The target's Tyr11 is the landmark of this site: a broad aromatic ring with one polar hydroxyl, on a short helix beside Ser12. Around it lie acidic Asp10 and Glu16, the strand Tyr6 to Ile9, and a loop carrying basic Lys3. The target is a bacterial 4Fe-4S ferredoxin-type domain-containing protein; such domains typically use cysteines to hold iron-sulfur clusters.

Target: MSKGWYPVIDYSRCTECGNCTSLCRHGVYDRAKAPVPVVVYPEGCVQGCHGCGSLCPASAIAYVGDVKEADSGCGCAADGCGCDCDCDCE

The binder is a 92-residue helical minibinder. Its helix 2 and helix 3 cover the site, and the loop between them reaches Lys3.

Starting design: SKSARELIRELRELIREYREAAAEAASARARRRFEAMAEQAEAMQRMAERLEQNPGEFSAEERERIIDGPGAWERENFRRLVAENEELRRRQ

Structure prediction before any mutation:
Amino acid sequence: MSKGWYPVIDYSRCTECGNCTSLCRHGVYDRAKAPVPVVVYPEGCVQGCHGCGSLCPASAIAYVGDVKEADSGCGCAADGCGCDCDCDCE
Amino acid sequence: SKSARELIRELRELIREYREAAAEAASARARRRFEAMAEQAEAMQRMAERLEQNPGEFSAEERERIIDGPGAWERENFRRLVAENEELRRRQ
Repeated sequence: MSKGWYPVIDYSRCTECGNCTSLCRHGVYDRAKAPVPVVVYPEGCVQGCHGCGSLCPASAIAYVGDVKEADSGCGCAADGCGCDCDCDCE
Repeated sequence: SKSARELIRELRELIREYREAAAEAASARARRRFEAMAEQAEAMQRMAERLEQNPGEFSAEERERIIDGPGAWERENFRRLVAENEELRRRQ
């Protein structure tokens, strides 16, 4: 069990599809609140797991502990990012 | 230590704000979302309390990840939900 890695949900993006609560087998989410993803047991999440985030169709899930290379890229969203940068967006 | 206490205090204030927003939400969907944020923050608070009470159980790296974790990202999510709820009230 991880003590510094767990999912955090952006409820403004969440569509309440229920994929993350159905997928997670570590008890991180409260099944009584499905399809709303309520994190009740963050310690159950596995270090480096992105399973629930990968299945989220709205990309509403981020992970505490995921601190790799904060500076890679230009801080833009995916391909449709607002800056469309070529790595020099200063 | 002092950062864990600060995180616990901040989470307590956020939980209160989220519960108040849920009580005043313009729709059932908004209420569910604010309540979910409150419960998520309560789970984080329990982890922060465990860190404060049992510091030897955590490595320095684990401590930093827990303390730095949700902060600004979660506050931004809350601001977006509040703006959405205000928009719904204006249409009513």

No experiment stands behind what follows: the structures are modelled, and each outcome is a model's computed judgement of the interface. Each mutant is compared with the running best, which at first is the starting design.

## Mutant 1: R33H + R50F + W73I

On the binder's helix 2, Arg33 lies against the target's Tyr11 and its side chain hydrogen-bonds to the backbone of Tyr11 and Cys14. Arg50, farther along, forms a salt bridge with Glu43 but sits near Lys3, another positive charge. On helix 3, Trp73 covers Val8, Ile9, Asp10 and Ala62. What happens when all three change together?

Prediction: binding is essentially unchanged, so the running best stays. His33 keeps a hydrogen bond to Tyr11's backbone and adds one to Glu16. Phe50 finds no lasting contact, and Ile73 keeps only Val8. A gain at one position may be masking losses at the others, but this mutant cannot separate them.

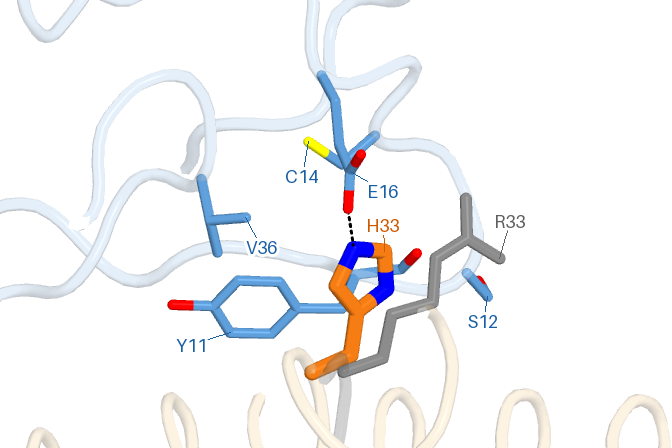
Close-up of R33H near the target's Tyr11, Ser12, Cys14, Glu16 and Val36, with the old side chain gray, the new one orange and the target's residues blue. The close-ups each come from a single predicted structure, whose polar contacts are dashed; the text counts only contacts that most of the models share.

## Mutant 2: M37S

The binder's Met37, on helix 2, rests its flexible, greasy side chain against the target's Tyr11. Does a small, polar serine serve as well?

Prediction: the score is level with that of the running best, which is kept. Ser37 still touches Tyr11, and the neighboring Gln40 now reaches Tyr11 and Ile9, while Asn77 loses Asp10. The likely reason is that these neighboring contacts make up for the smaller side chain.

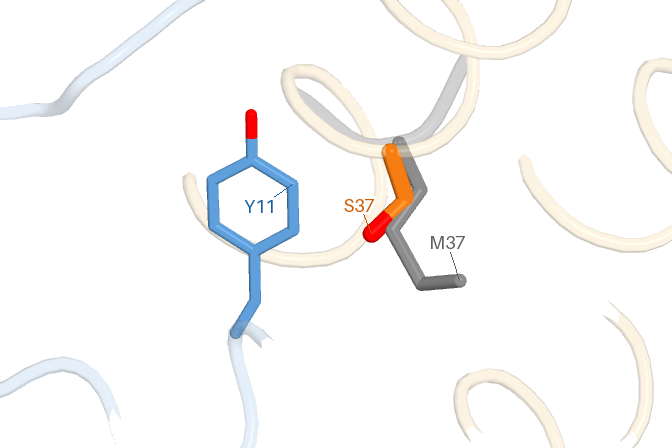
Close-up of M37S beside the target's Tyr11.

## Mutant 3: R65K + I66L

Two neighbors at the start of the binder's helix 3 change. Arg65 lies over the target's Gly4 and Gly65 and hydrogen-bonds to Gly4's backbone; Ile66 rests on Lys3. Both mutations are conservative: one keeps the positive charge, the other the greasy character. Is that enough?

Prediction: no real change in binding, and the running best remains. Lys65 still covers both glycines but loses the hydrogen bond, and Leu66 only grazes Lys3 and Tyr6. Keeping charge and greasiness probably limits the damage, though the pair cannot be split into separate effects.

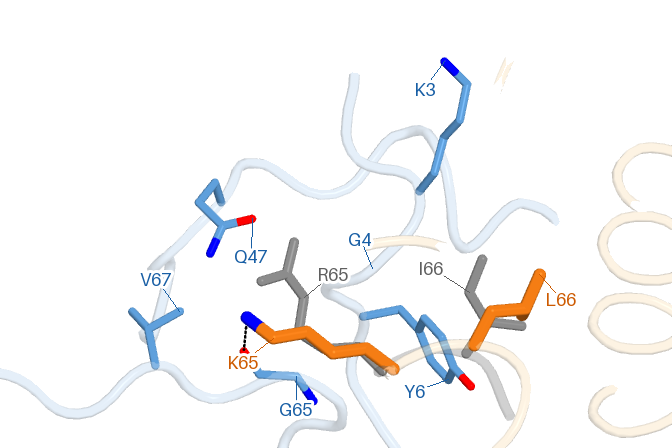
Close-up of R65K + I66L near the target's Lys3, Gly4, Tyr6, Gln47, Gly65 and Val67.

## Mutant 4: F58Y

The binder's Phe58, in the loop between helices 2 and 3, lays its ring against the target's Lys3. Tyrosine keeps the ring and adds a hydroxyl. What is that one polar group worth?

Prediction: the mutant outperforms the running best in silico and replaces it. Tyr58 still lies against Lys3, yet the neighboring Glu57 loses its salt bridge to that lysine. The listed contacts therefore don't explain the gain. A hydroxyl may simply suit this polar edge better than a bare ring.

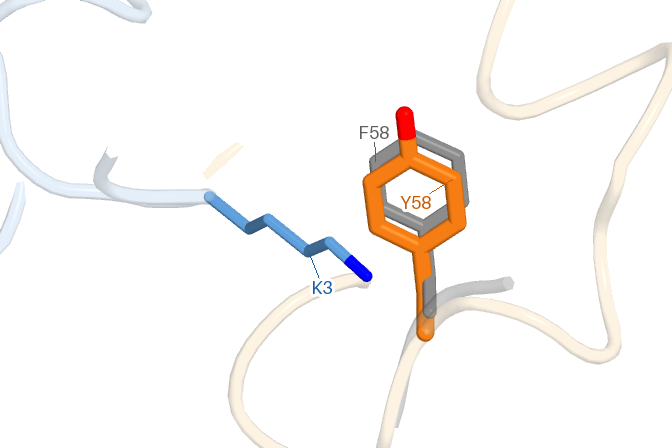
Close-up of F58Y beside the target's Lys3.

## Mutant 5: E62G + L81Y

Both mutations fall on the binder's helix 3. Glu62 sits against the target's Lys3, its opposite in charge, while Leu81 touches Tyr11 and Ser12 at the far end of the site. Can a larger aromatic at 81 offset the loss of a side chain at 62?

Prediction: binding is weaker, and the running best is retained. Gly62 has nothing to offer Lys3. Tyr81 touches the same two residues as leucine did, so its extra size brings no new partner. Losing the negative group beside Lys3 is a plausible cause, but the mutations came together and neither can be blamed alone.

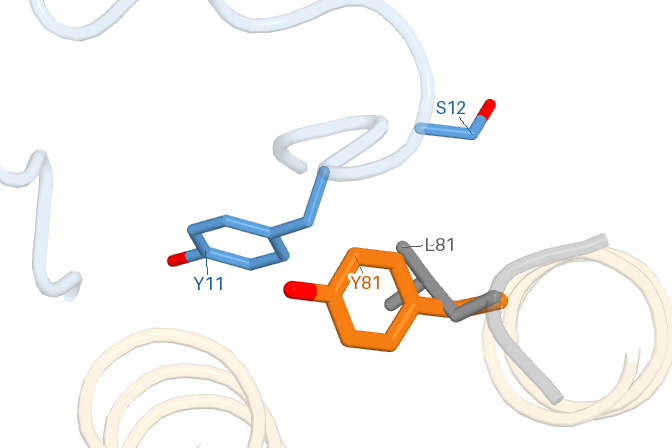
Close-up of L81Y near the target's Tyr11 and Ser12.

## Mutant 6: N77S

Asn77, on the binder's helix 3, lies against the target's Asp10. Serine is shorter but still polar. Does the site notice?

Prediction: hardly; the mutant scores on a par with the running best, which is not replaced. Ser77 hydrogen-bonds to Asp10 and to Ser12's backbone, while Pro70 loses its contact with Val64. A small polar group appears to do the job here about as well as a larger one.

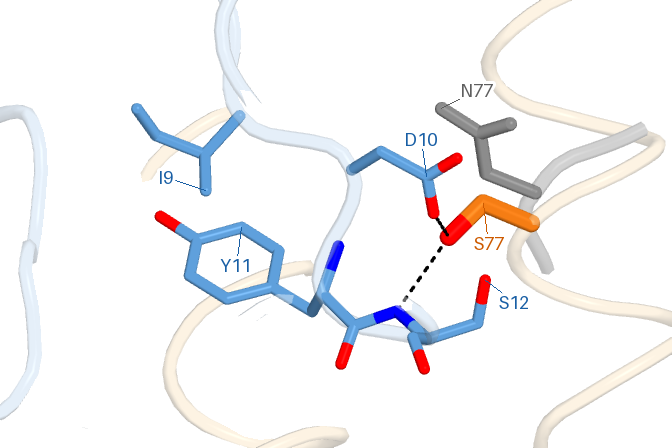
Close-up of N77S near the target's Ile9, Asp10, Tyr11 and Ser12.

## Mutant 7: R33F

Back on helix 2, the binder's Arg33 still touches Tyr11 and hydrogen-bonds to the backbone of Tyr11 and Cys14. Phenylalanine could put ring beside ring. Is that a good trade for the polar contacts?

Prediction: the effect is negative, so the running best stands. Phe33 touches more of the target, namely Tyr11, Cys14, Glu16 and Val36, but makes no hydrogen bond. Elsewhere, Pro70 loses Val8 and Val64. The likely lesson is that greasy contact does not pay for lost polar bonds beside an acidic residue.

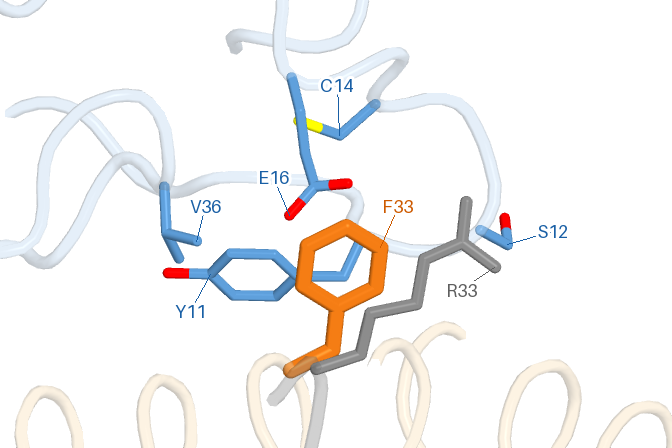
Close-up of R33F near the target's Tyr11, Ser12, Cys14, Glu16 and Val36.

## Mutant 8: E62R

This mutation takes the binder's Glu62, resting on the target's Lys3, and reverses its charge. Can a long arginine find other partners?

Prediction: it can, yet the mutant underperforms in silico and is set aside. Arg62 touches Gly4 and hydrogen-bonds to Gln47, and Glu57 regains a salt bridge with Lys3 while losing its backbone hydrogen bond there. The probable problem is charge: a positive side chain is poorly suited to a spot beside a lysine.

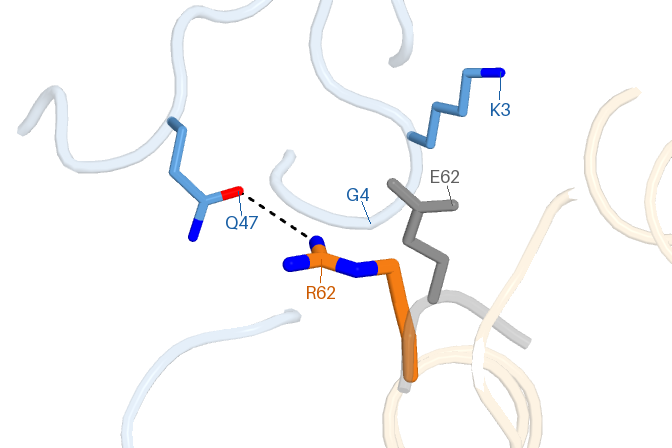
Close-up of E62R near the target's Lys3, Gly4 and Gln47.

## Mutant 9: M37E

The binder's Met37 rests on Tyr11, as before. This time the replacement is glutamate, which is long enough to reach polar groups but carries a negative charge. Does reach or charge matter more?

Prediction: the mutation impairs binding, and the running best is unchanged. Glu37 does hydrogen-bond to Tyr11's backbone and still touches its ring, but Arg80 loses its hydrogen bond to Ser12. Since neutral serine was tolerated here, the added negative charge, not far from Asp10, is the likelier fault.

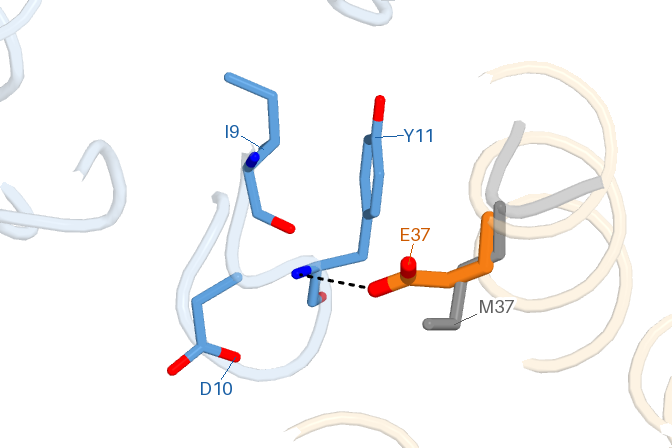
Close-up of M37E near the target's Ile9, Asp10 and Tyr11.

## Mutant 10: E39D

Glu39, on the binder's helix 2, pairs with the target's Lys33, touches Val38 and sits uneasily near acidic Asp30. Aspartate keeps the charge on a shorter arm. Does the length matter?

Prediction: apparently not; the computed outcome is a near tie, and the running best is kept. Asp39 retains both the salt bridge and the touch on Val38, although Arg29 loses its hydrogen bond to Cys14's backbone. Keeping the charge seems to be enough.

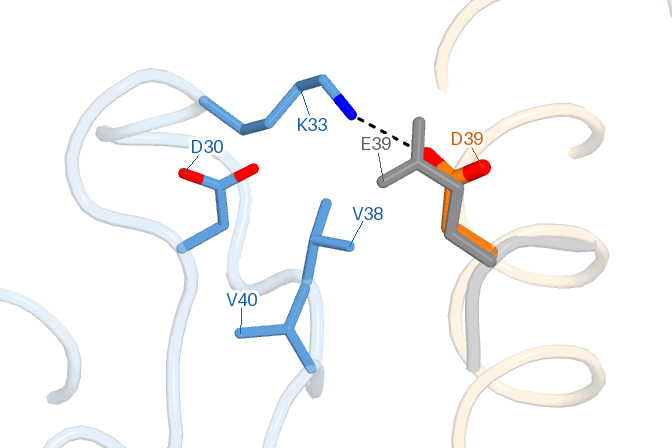
Close-up of E39D near the target's Asp30, Lys33, Val38 and Val40.

## Mutant 11: G69Q

Gly69, on the binder's helix 3, has no side chain and only brushes the target's Tyr6 and Val64. Is there room for a long polar glutamine, and anything for it to hold?

Prediction: yes to both; binding is stronger, and this mutant is the new running best. Gln69's side chain hydrogen-bonds to the backbone of Gly65 and Asp66. Glu39 loses its salt bridge with Lys33 along the way. The gain probably comes from giving exposed backbone groups a polar partner.

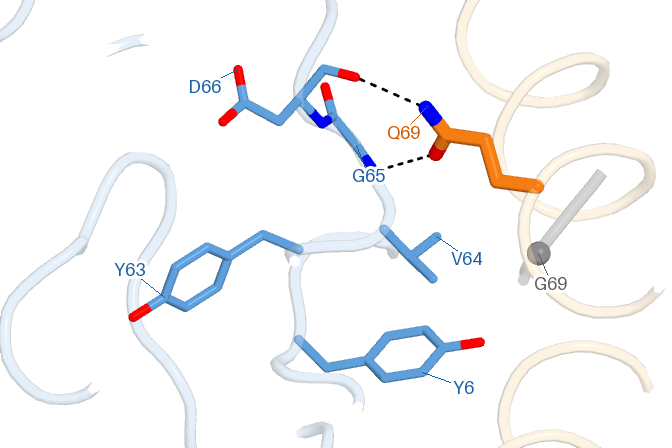
Close-up of G69Q near the target's Tyr6, Tyr63, Val64, Gly65 and Asp66.

## Mutant 12: Y18N + R33H + I66A

Tyr18, on the binder's helix 1, has no lasting contact with the target. Arg33 touches Tyr11 and hydrogen-bonds to the backbone of Tyr11 and Ser12. Ile66 rests on Gly4. How does this mix of a distant, a central and a trimmed position fare?

Prediction: the mutant scores above the running best and takes its place. His33 hydrogen-bonds to Tyr11's backbone and to Glu16, and touches both residues. Asn18 still contacts nothing, and Ala66 only grazes Val64. Histidine's link to Glu16 is a reasonable explanation, but the three mutations are not separated here.

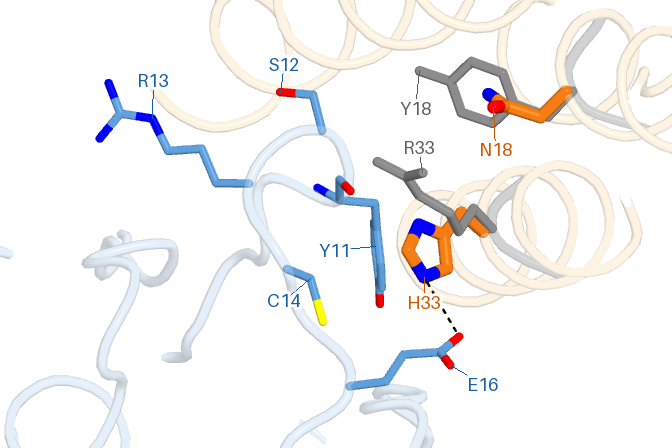
Close-up of Y18N + R33H near the target's Tyr11, Ser12, Arg13, Cys14 and Glu16.

## Mutant 13: Q40H

Mid-helix 2, the binder's Gln40 lies over the target's Val8 and Ile9, and its side chain hydrogen-bonds to Ile9's backbone. Histidine is also polar. Can it stand in?

Prediction: no; binding is much weaker, and the running best stays. His40 turns to Tyr6 and Val39 and loses the bond to Ile9, while Met44 and Met47 give up contacts with Val8, Tyr6 and Pro42. The lost hydrogen bond along the strand is the likeliest cause.

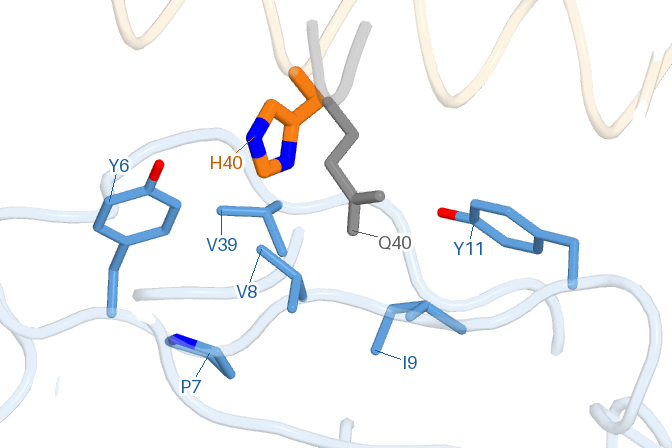
Close-up of Q40H near the target's Tyr6, Pro7, Val8, Ile9, Tyr11 and Val39.

## Mutant 14: L51V + E84R

Leu51, near the end of the binder's helix 2, has no lasting target contact. Glu84, late in helix 3, just grazes the target's Ser12. Does swapping its negative charge for a long positive arm change anything?

Prediction: the effect is positive, and the mutant becomes the running best. Arg84 hydrogen-bonds to Tyr11's backbone and lies against Ser12; Val51 still touches nothing. The new polar contact is the probable source of the gain, though L51V came with it and cannot be ruled out.

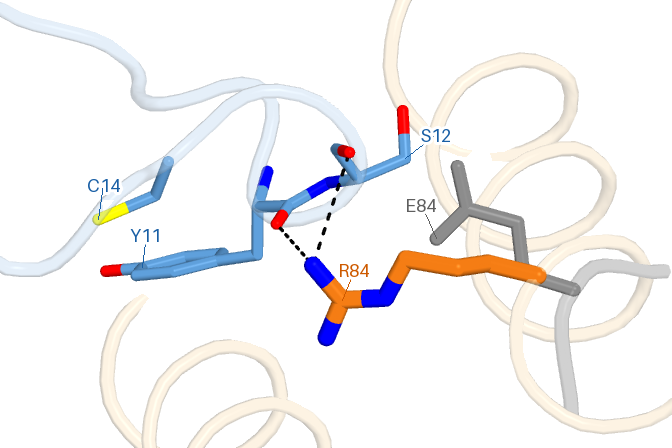
Close-up of E84R near the target's Tyr11, Ser12 and Cys14.

## Mutant 15: R50V + Q69S

The binder's Arg50 now only skims the target's Ser2 and Glu43. Gln69 holds the backbone of Gly65 and Asp66. Can valine and the shorter serine replace them?

Prediction: the mutant falls far below the running best, which is retained. Neither Val50 nor Ser69 keeps a lasting contact. Serine is polar but probably too short to reach what glutamine held. How much of the loss belongs to R50V remains open.

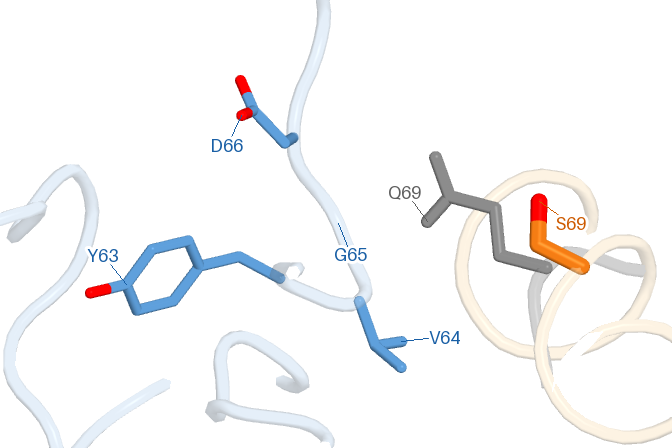
Close-up of Q69S near the target's Tyr63, Val64, Gly65 and Asp66.

## Mutant 16: M44E

Met44, on the binder's helix 2, nestles against the target's Tyr6 and Val8. What does a charged glutamate do there?

Prediction: binding is drastically weaker, and the running best holds. The model cannot place this complex with any certainty, so no new contacts can be described. A negative charge is likely a poor match for a greasy patch.

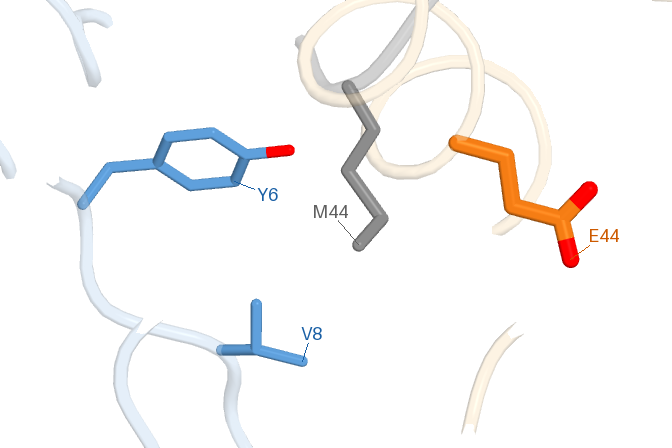
Close-up of M44E, laid onto the earlier design's pose, near the target's Tyr6 and Val8.

## Mutant 17: H33R

The binder's His33 hydrogen-bonds to Tyr11's backbone and to Glu16, and touches Tyr11, Cys14 and Glu16. Arginine would bring a full positive charge to that acidic neighbor. Is it an upgrade?

Prediction: the mutation weakens binding, and the running best is unchanged. Arg33 does form a salt bridge with Glu16 and hydrogen-bonds to the backbone of Tyr11 and Cys14. But Arg84 loses its contacts with Tyr11 and Ser12, perhaps because two positive side chains now crowd the same area.

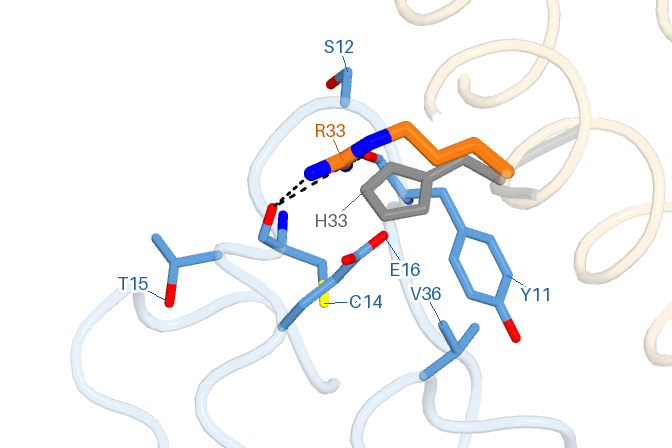
Close-up of H33R near the target's Tyr11, Ser12, Cys14, Thr15, Glu16 and Val36.

## The best design and what this target wants

The overall best is the L51V + E84R mutant, which also carries F58Y, G69Q, Y18N, R33H and I66A. It is predicted to bind far better than the starting design.

Final design: SKSARELIRELRELIRENREAAAEAASARARRHFEAMAEQAEAMQRMAERVEQNPGEYSAEERERAIDQPGAWERENFRRLVARNEELRRRQ

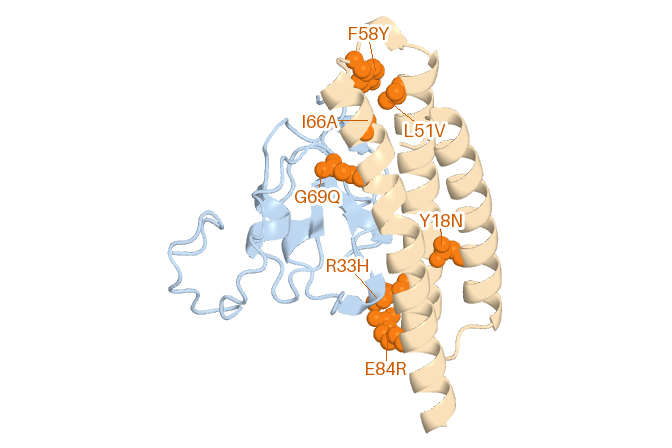
The whole final complex, with the target pale blue, the binder pale orange and the side chains that differ from the start as orange spheres.

The predictions favor a binder that matches each part of this site in character. On helix 2, position 40 wants glutamine, holding Ile9's backbone, and position 44 wants a greasy side chain against Tyr6 and Val8; the single mutations there cost the most. Position 37, on Tyr11, accepts methionine or serine but not a negative charge. Position 33 favors histidine over arginine in the final setting, and phenylalanine fared poorly in an earlier one.

Near Lys3, tyrosine suits position 58, and a negative charge suits position 62, where arginine is disfavored. On helix 3, glutamine at 69 gains by reaching the backbone of Gly65 and Asp66; serine there failed, but only alongside R50V. Arginine at 84 looks useful beside Tyr11 and Ser12, with some doubt because L51V came with it. Positions 39 and 77 tolerate close polar relatives.

What to avoid, then, is charge on the greasy strand, positive charge beside Lys3, and greasy bulk where a polar side chain holds the backbone. More contacts alone do not guarantee a better prediction.